A three-helix minibinder against an ImmA/IrrE metallo-endopeptidase

A tryptophan sat on a helix of the target, with hydrophobic side chains on one side and charged ones on the other. It marked the site on this bacterial ImmA/IrrE family metallo-endopeptidase where a 71-residue minibinder was placed. All structures and binding outcomes here were computed, and none was tested in the lab.

Target sequence: MVHYDQLLDFTNSLGVVVVEKRFKSNAQGFCKGNKIGINKDMLTVQKACILAEEVAHFILTVGNILDQTIINNRKQELLARQWAYQCLVPLDHIIKAHKLGISGRYDLADFLEVTEEFLQASIDRYTSKYGLFLKVDERYTIHFDPLRVIEVL

Starting binder: MSLKEKFKKLLKLMEEMSEASYEEEKEIKKEIVKLAKEIVKEAKKSGGNKISKQLIAAASFVIFFIIRQNN

Predicted complex (target, then binder):
Amino acid sequence: MVHYDQLLDFTNSLGVVVVEKRFKSNAQGFCKGNKIGINKDMLTVQKACILAEEVAHFILTVGNILDQTIINNRKQELLARQWAYQCLVPLDHIIKAHKLGISGRYDLADFLEVTEEFLQASIDRYTSKYGLFLKVDERYTIHFDPLRVIEVL
Amino acid sequence: MSLKEKFKKLLKLMEEMSEASYEEEKEIKKEIVKLAKEIVKEAKKSGGNKISKQLIAAASFVIFFIIRQNN
């Protein structure tokens, strides 16, 4: 699990400045150069989700500085969201939650320390990538709609 | 291979991973981490200019994202 404070400290330690301030718009965050802005009026769990997305955007922005023909803007946005989803909602942690007896989307989102909306977006992306289910190993299969972990002995 | 070329390859590998089968991801993740570590090491040797600092940060985030996925 990634707490907002851990991601924030790591981000700052790498010289990427995170500034929390109140936005007048409905924007939740932005990334420009080596600065990331986070709307300070969000819950900590919301800030973690947005910071992960803005960090992913930062990675792709560096690529654009070096070679602006590598990835178009729409594709970069999709990649950034996918990396944020896999960072905060990794498949192994969904299985770990199941092993701990955690069920239901609210309790899973709480366990992962993400919003339910972020969790659902992550599941939707996994569905798009892998289909309705994914056999992770000989013991566990994850179904994505509805989200369930099936253990086969 | 230059730092620019290495980072371009890193982004291509990340794109390939996003489209890869679950089984294929394991090998791609190993390659990504190896390349990202090379970028950090080489960028640190290039001194403290703006682009070197950005490369170190970006590659370090890539390593962070992959480790979180328990490659």
């Amino acid at each position: 699990m990634v707490h907002y404070d851990q991601l924030l400290d790591f981000t700052n330690s790498l010289g990427v400045v995170v500034v929390e301030k109140r936005f007048k718009s409905n924007a939740q965050g932005f990334c420009k150069g080596n600065k990331i802005g986070i709307n300070k009026d969000m819950l900590t769990v919301q800030k973690a989700c947005i910071l992960a997305e803005e960090v992913a955007h930062f990675i792709l922005t560096v690529g654009n500085i070096l070679d602006q023909t590598i990835i178009n803007n729409r594709k970069q946005e999709l990649l950034a969201r996918q990396w944020a989803y896999q960072c905060l909602v990794p498949l192994d942690h969904i299985i770990k939650a199941h092993k701990l007896g955690i069920s239901g989307r609210y309790d899973l989102a709480d366990f992962l320390e993400v919003t339910e909306e972020f969790l659902q977006a992550s599941i939707d992306r996994y569905t798009s990538k892998y289909g309705l289910f994914l056999k992770v190993d000989e013991r566990y299969t994850i179904h994505f709609d509805p989200l369930r972990v099936i253990e086969v002995l | 291979m230059s730092l620019k070329e290495k980072f371009k390859k890193l982004l291509k590998l990340m794109e390939e991973m996003s489209e890869a089968s679950y089984e294929e991801e394991k090998e791609i993740k190993k390659e990504i981490v190896k390349l990202a570590k090379e970028i950090v090491k080489e960028a640190k040797k290039s001194g403290g200019n703006k682009i070197s600092k950005q490369l170190i940060a970006a590659a370090s985030f890539v390593i962070f994202f992959i480790i979180r996925q328990n490659n």

The tryptophan was the target's W83. Binder helix 1 ran past it from the target's L66 to K129, helix 2 reached the target's Y130, and helix 3 lay along the target's F10, F58 and I59. Each round mutated the best binder so far, called the reference.

In round 1, K4Y, K8Y and Y22V together seemed inconsequential for predicted binding. Y4 lost a hydrogen bond to the backbone of the target's L66, and Y8 lost a salt bridge to its D67. V22 still reached the target's Y130 and L134, but not L91 or V136. New polar contacts from binder S18 and E19 may have compensated. The starting design remained the reference.

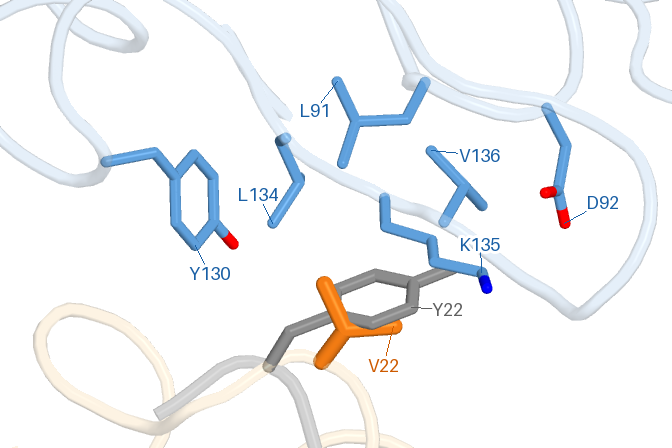
Y22V beside the target's L91, Y130, L134 and V136, with the old side chain gray, the new one orange and target residues blue. The close-ups each come from a single predicted structure, whose polar contacts are dashed; some don't hold up in repeat predictions, and the text doesn't count them.

Round 2 brought K8I, R68W and Q69M, and predicted binding improved. I8 gave up the salt bridge but stayed against the target's I70. W68 spread over the target's H3, Q6, L7, C87 and L88 and hydrogen bonded to the C87 backbone, while M69 added contact with W83. Burying more nonpolar surface plausibly helped, though no single mutation could be credited. All three were carried forward.

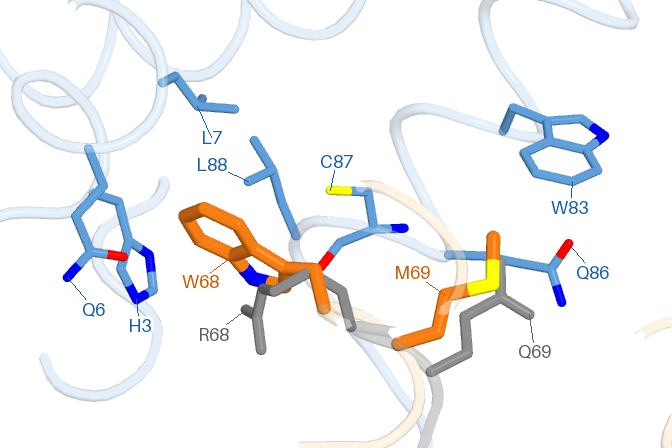
R68W and Q69M with the target's L7, W83, Q86, C87 and L88.

For modelled binding, round 3's E25Q, A57S and F61M made little difference. Q25 exchanged a salt bridge to the target's K129 and a hydrogen bond to Y130 for a bond to Q86. S57 bonded to the backbone of the target's L14, and M61 kept the target's F10, L14, V55 and I59 while losing T11 and F58. Gains and losses may have cancelled, and the reference stood.

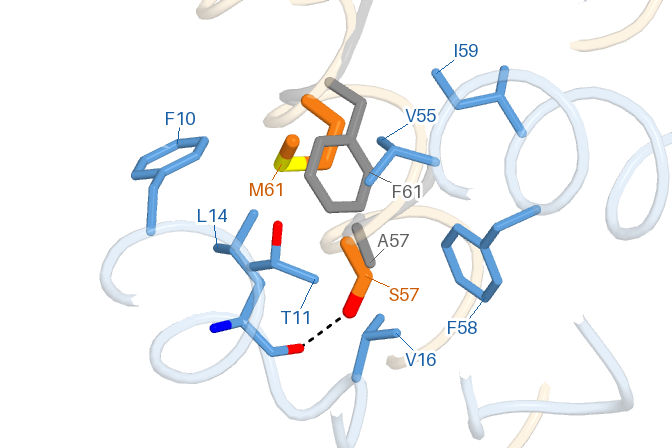
F61M and A57S near the target's F10, L14, V55, F58 and I59.

The round 4 variant, I8V, L11F and E25K, was predicted to underperform the reference. The shorter V8 only grazed the target's I70, although F11 reached its L60 and I71. K25 put a positive charge beside the target's K129, turning an attraction into a likely repulsion. None was kept.

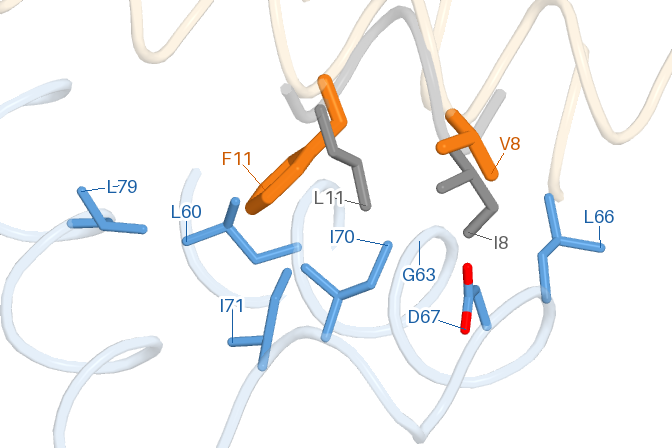
L11F and I8V near the target's L60, D67, I70 and I71.

The computed verdict on L11A, E15R and I66F, in round 5, was weaker binding. A11 was too short to do more than brush the target's G63. R15 leaned on the target's L79 but lost the glutamate's salt bridge to K75, and F66, despite its size, made less contact with the target's W83 than isoleucine had. These were dropped.

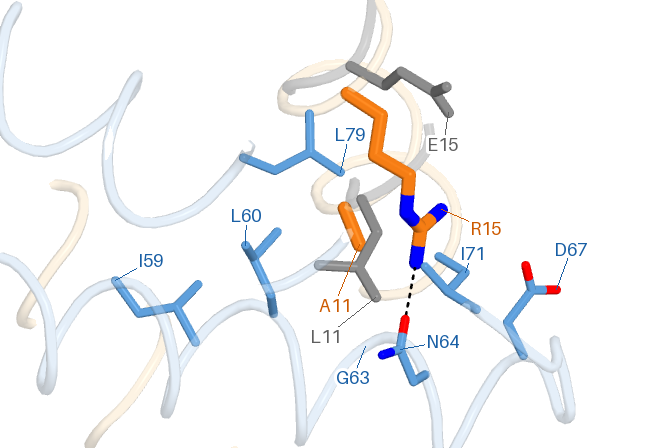
E15R and L11A with the target's I59, L60, G63 and L79.

With S18T, E19R and F65L in round 6, the binder appeared to fall short of the reference in predicted binding. Phenylalanine had reached the target's V55, A56 and I59, whereas L65 kept only W83 and C87, probably leaving a hollow. T18 lost some of serine's hydrogen bonds around the target's R125 and K129, and R19 found no lasting partner on that positive patch. The reference was unchanged.

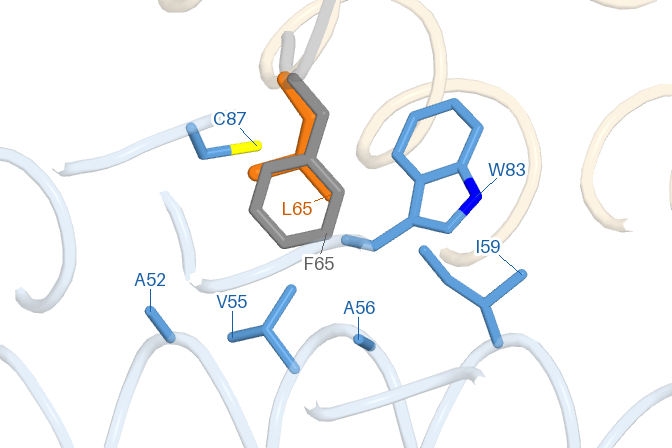
F65L among the target's V55, A56, I59, W83 and C87.

In round 7, F61L alone seemed favorable to predicted binding. Leucine touched the same target residues as phenylalanine: F10, T11, L14, V55, F58 and I59. A smaller, branched side chain may have fitted this hydrophobic pocket more comfortably, but the contacts did not explain the gain. L61 joined the reference.

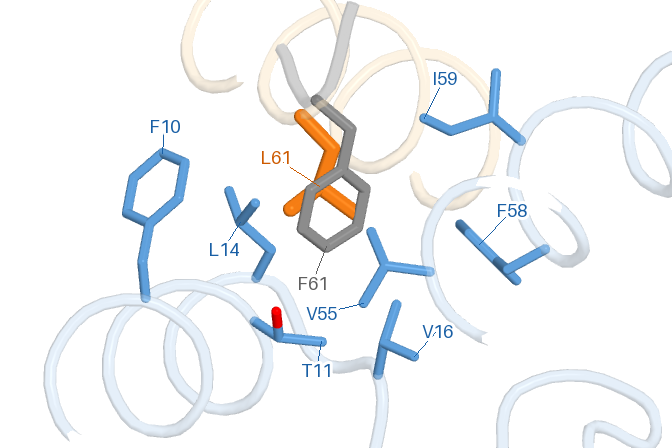
F61L among the target's F10, T11, L14, V55, F58 and I59.

Round 8 combined E25A, L55V and A57M, and left predicted binding about the same. A25 lost its hold on the target's K129 and Y130, while V55 settled against the target's L66 and M57 extended over its L14, G15 and V16. The added packing may have offset the lost salt bridge. The reference stayed.

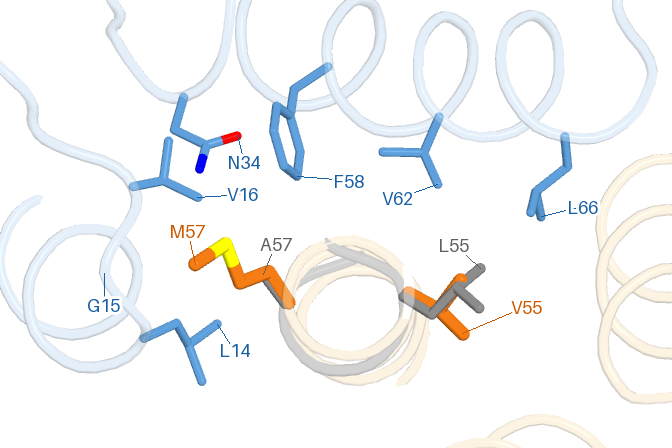
A57M and L55V with the target's L14, V16, F58 and L66.

For modelled binding, round 9's A58L was very harmful. Alanine had nestled against the target's I59 and V62, and leucine added F58. Elsewhere, however, binder F7, L11 and I51 lost contact with the target's V62, L60 and L66, respectively. The extra bulk probably wedged the helices away from the surface, so alanine was retained.

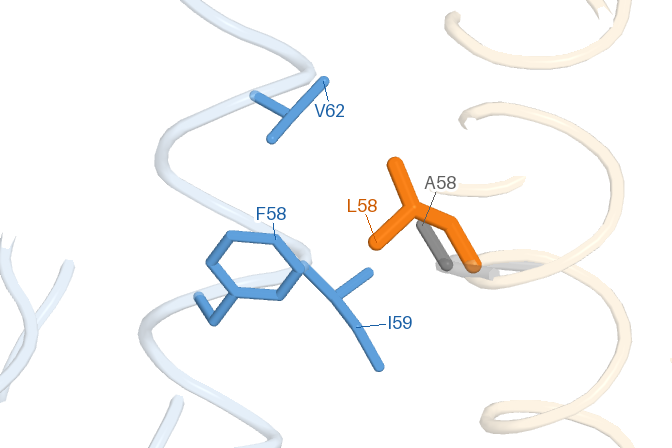
A58L against the target's F58, I59 and V62.

The F64Y variant of round 10 paralleled the reference in predicted binding. Both rings lay on the target's L7 and F10, and the added hydroxyl found no target partner. F64 stayed.

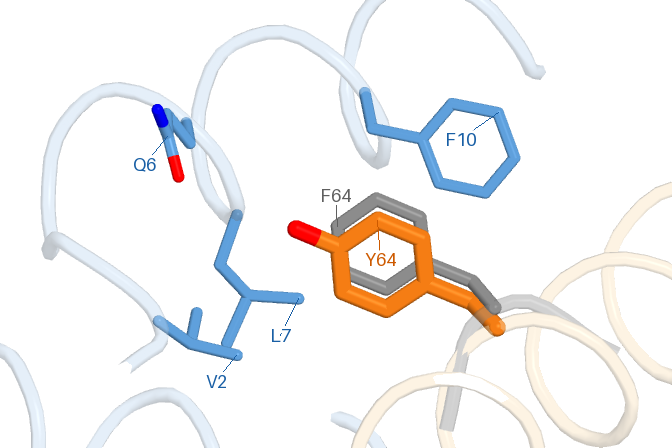
F64Y beside the target's L7 and F10.

The computed verdict on round 11's M17Q, S18D and A58V was much weaker binding. Q17 hydrogen bonded to the target's W83 and Q86, and D18 formed a salt bridge with R125 as binder E19 lost its own. V58, like leucine before it, reached the target's F58. Crowding at position 58 was again a likely cause, though valine was not tested alone. All were discarded.

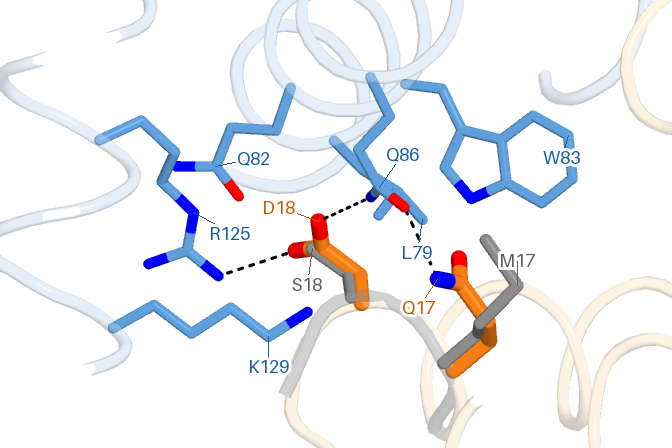
S18D and M17Q near the target's W83, Q86, R125 and K129.

With F7A, I32Q and V62M in round 12, the binder was predicted to underperform the reference. The F7 ring had covered the target's V62, G63 and L66, where the lack of a glycine side chain left room for it, and alanine hardly reached that surface. Q32 put a polar group against the target's W83. M62 gained contact with W83 too, apparently without making up the difference, and the reference held.

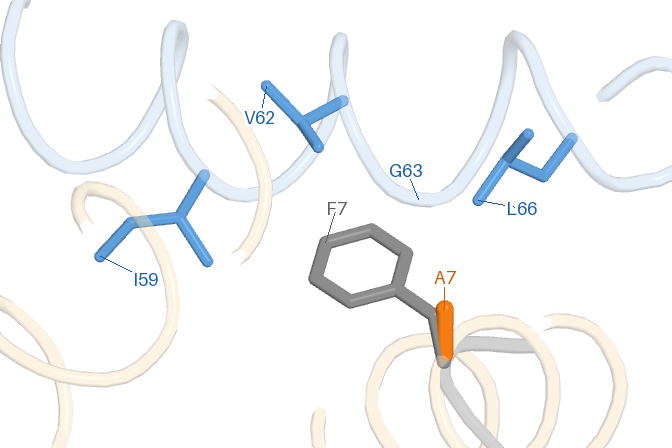
F7A opposite the target's V62, G63 and L66.

In round 13, E19D, L55G and A58L seemed strongly unfavorable to predicted binding. The shorter D19 lost the salt bridge to the target's R125. G55 lost a light contact and may have loosened helix 3, while L58 now touched only the target's I59. A58L had already caused a large drop alone, so the cost of the others was unclear. None was adopted.

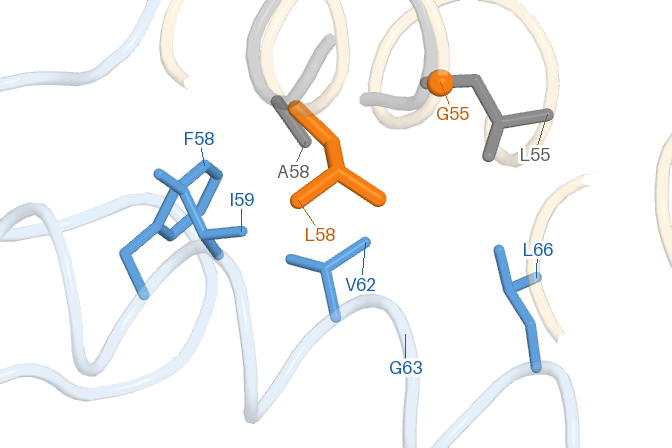
A58L and L55G near the target's F58, I59, V62 and L66.

Round 14 introduced Y22W, A57L and F65Y, and predicted binding weakened. W22 kept tyrosine's contacts and bonded to the backbone of the target's V136, and L57 spread out much as methionine had. Y65 bonded to the backbone of the target's A52 but lost I59. A hydroxyl may have been awkward in that nonpolar pocket, although the contacts left the cause open. The reference remained.

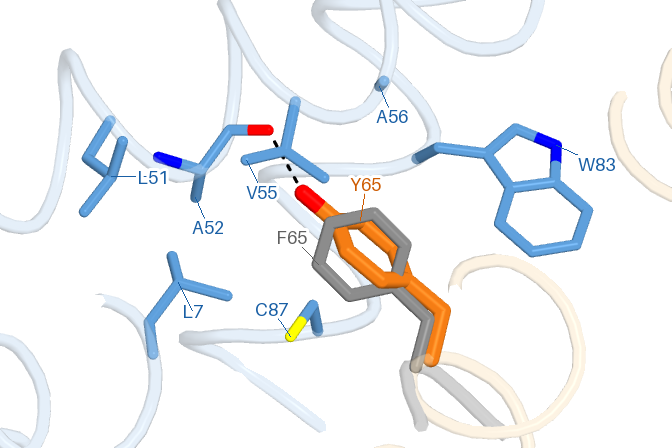
F65Y among the target's A52, V55, A56, W83 and C87.

For modelled binding, round 15's L11I, M17S and W68Q were beneficial. I11 kept the target's I59 and L60 and added I70. S17 let go of the target's W83 but kept a backbone hydrogen bond to K129, while binder S18 bonded to W83 and binder K29 to Q86. W68 had by then been touching only the target's C87, as Q68 did, so its ring seemed dispensable. The three entered the reference together, their separate contributions unknown.

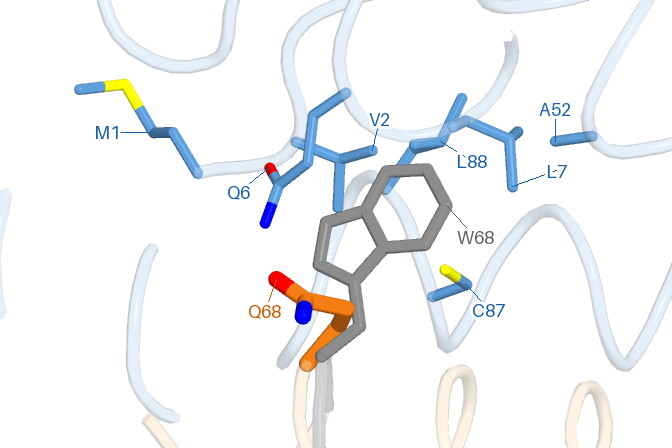
W68Q near the target's L7, C87 and L88.

The round 16 variant, F7P, Y22F and E25P, was predicted to bind less well than the reference. F22 kept tyrosine's contacts, but P7 held only the target's L66, and P25 lost the bonds to the target's K129 and Y130. Proline, which lacks a backbone amide hydrogen, may also have disturbed both helices. These were not kept.

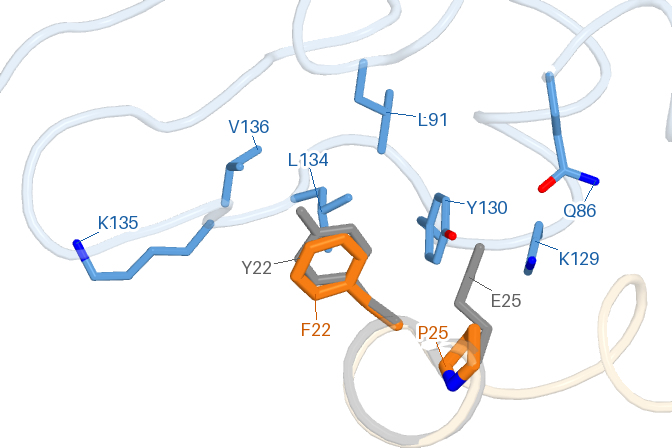
Y22F and E25P with the target's L91, K129, Y130, L134 and V136.

The best design was thus the one from round 15. It differed from the start by K8I, L11I, M17S, F61L, R68Q and Q69M, and was predicted to bind far better, with a confidently modelled interface.

Final binder: MSLKEKFIKLIKLMEESSEASYEEEKEIKKEIVKLAKEIVKEAKKSGGNKISKQLIAAASLVIFFIIQMNN

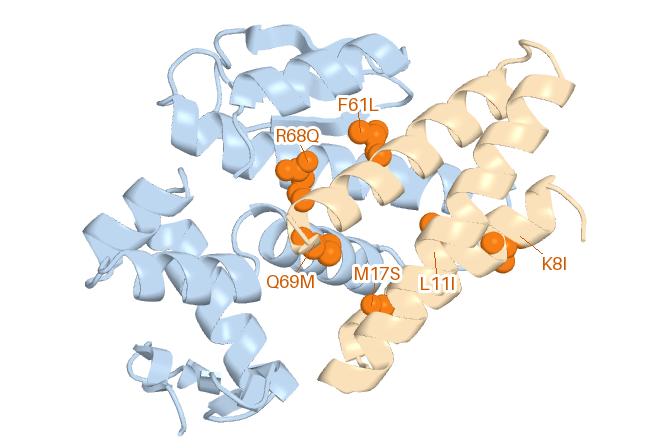
The final complex, with the target pale blue, the binder pale orange and side chains that differ from the start as orange spheres.

The predictions favored a closely fitted hydrophobic core on binder helix 3. The clearest preferences were alanine at 58, against the target's I59 and V62, and leucine over phenylalanine at 61, between the target's F10 and F58. Evidence from combined mutations also favored phenylalanine at 65 beside the target's W83 and C87, phenylalanine at 7 over its G63, isoleucines at 8 and 11 toward its I70, and methionine at 69 against W83.

Around that core, the favored designs carried small serines at 17 and 18, and glutamates at 15, 19 and 25 near the target's positive K75, R125 and K129. There was some latitude at 22, 57, 64 and 68, and neutral replacements at 25 were tolerated in combination. Above all, the predictions argued against extra bulk at 58. Less directly, they disfavored shrinking 7 or 65, adding positive charge near the target's basic residues, and putting proline in the helices.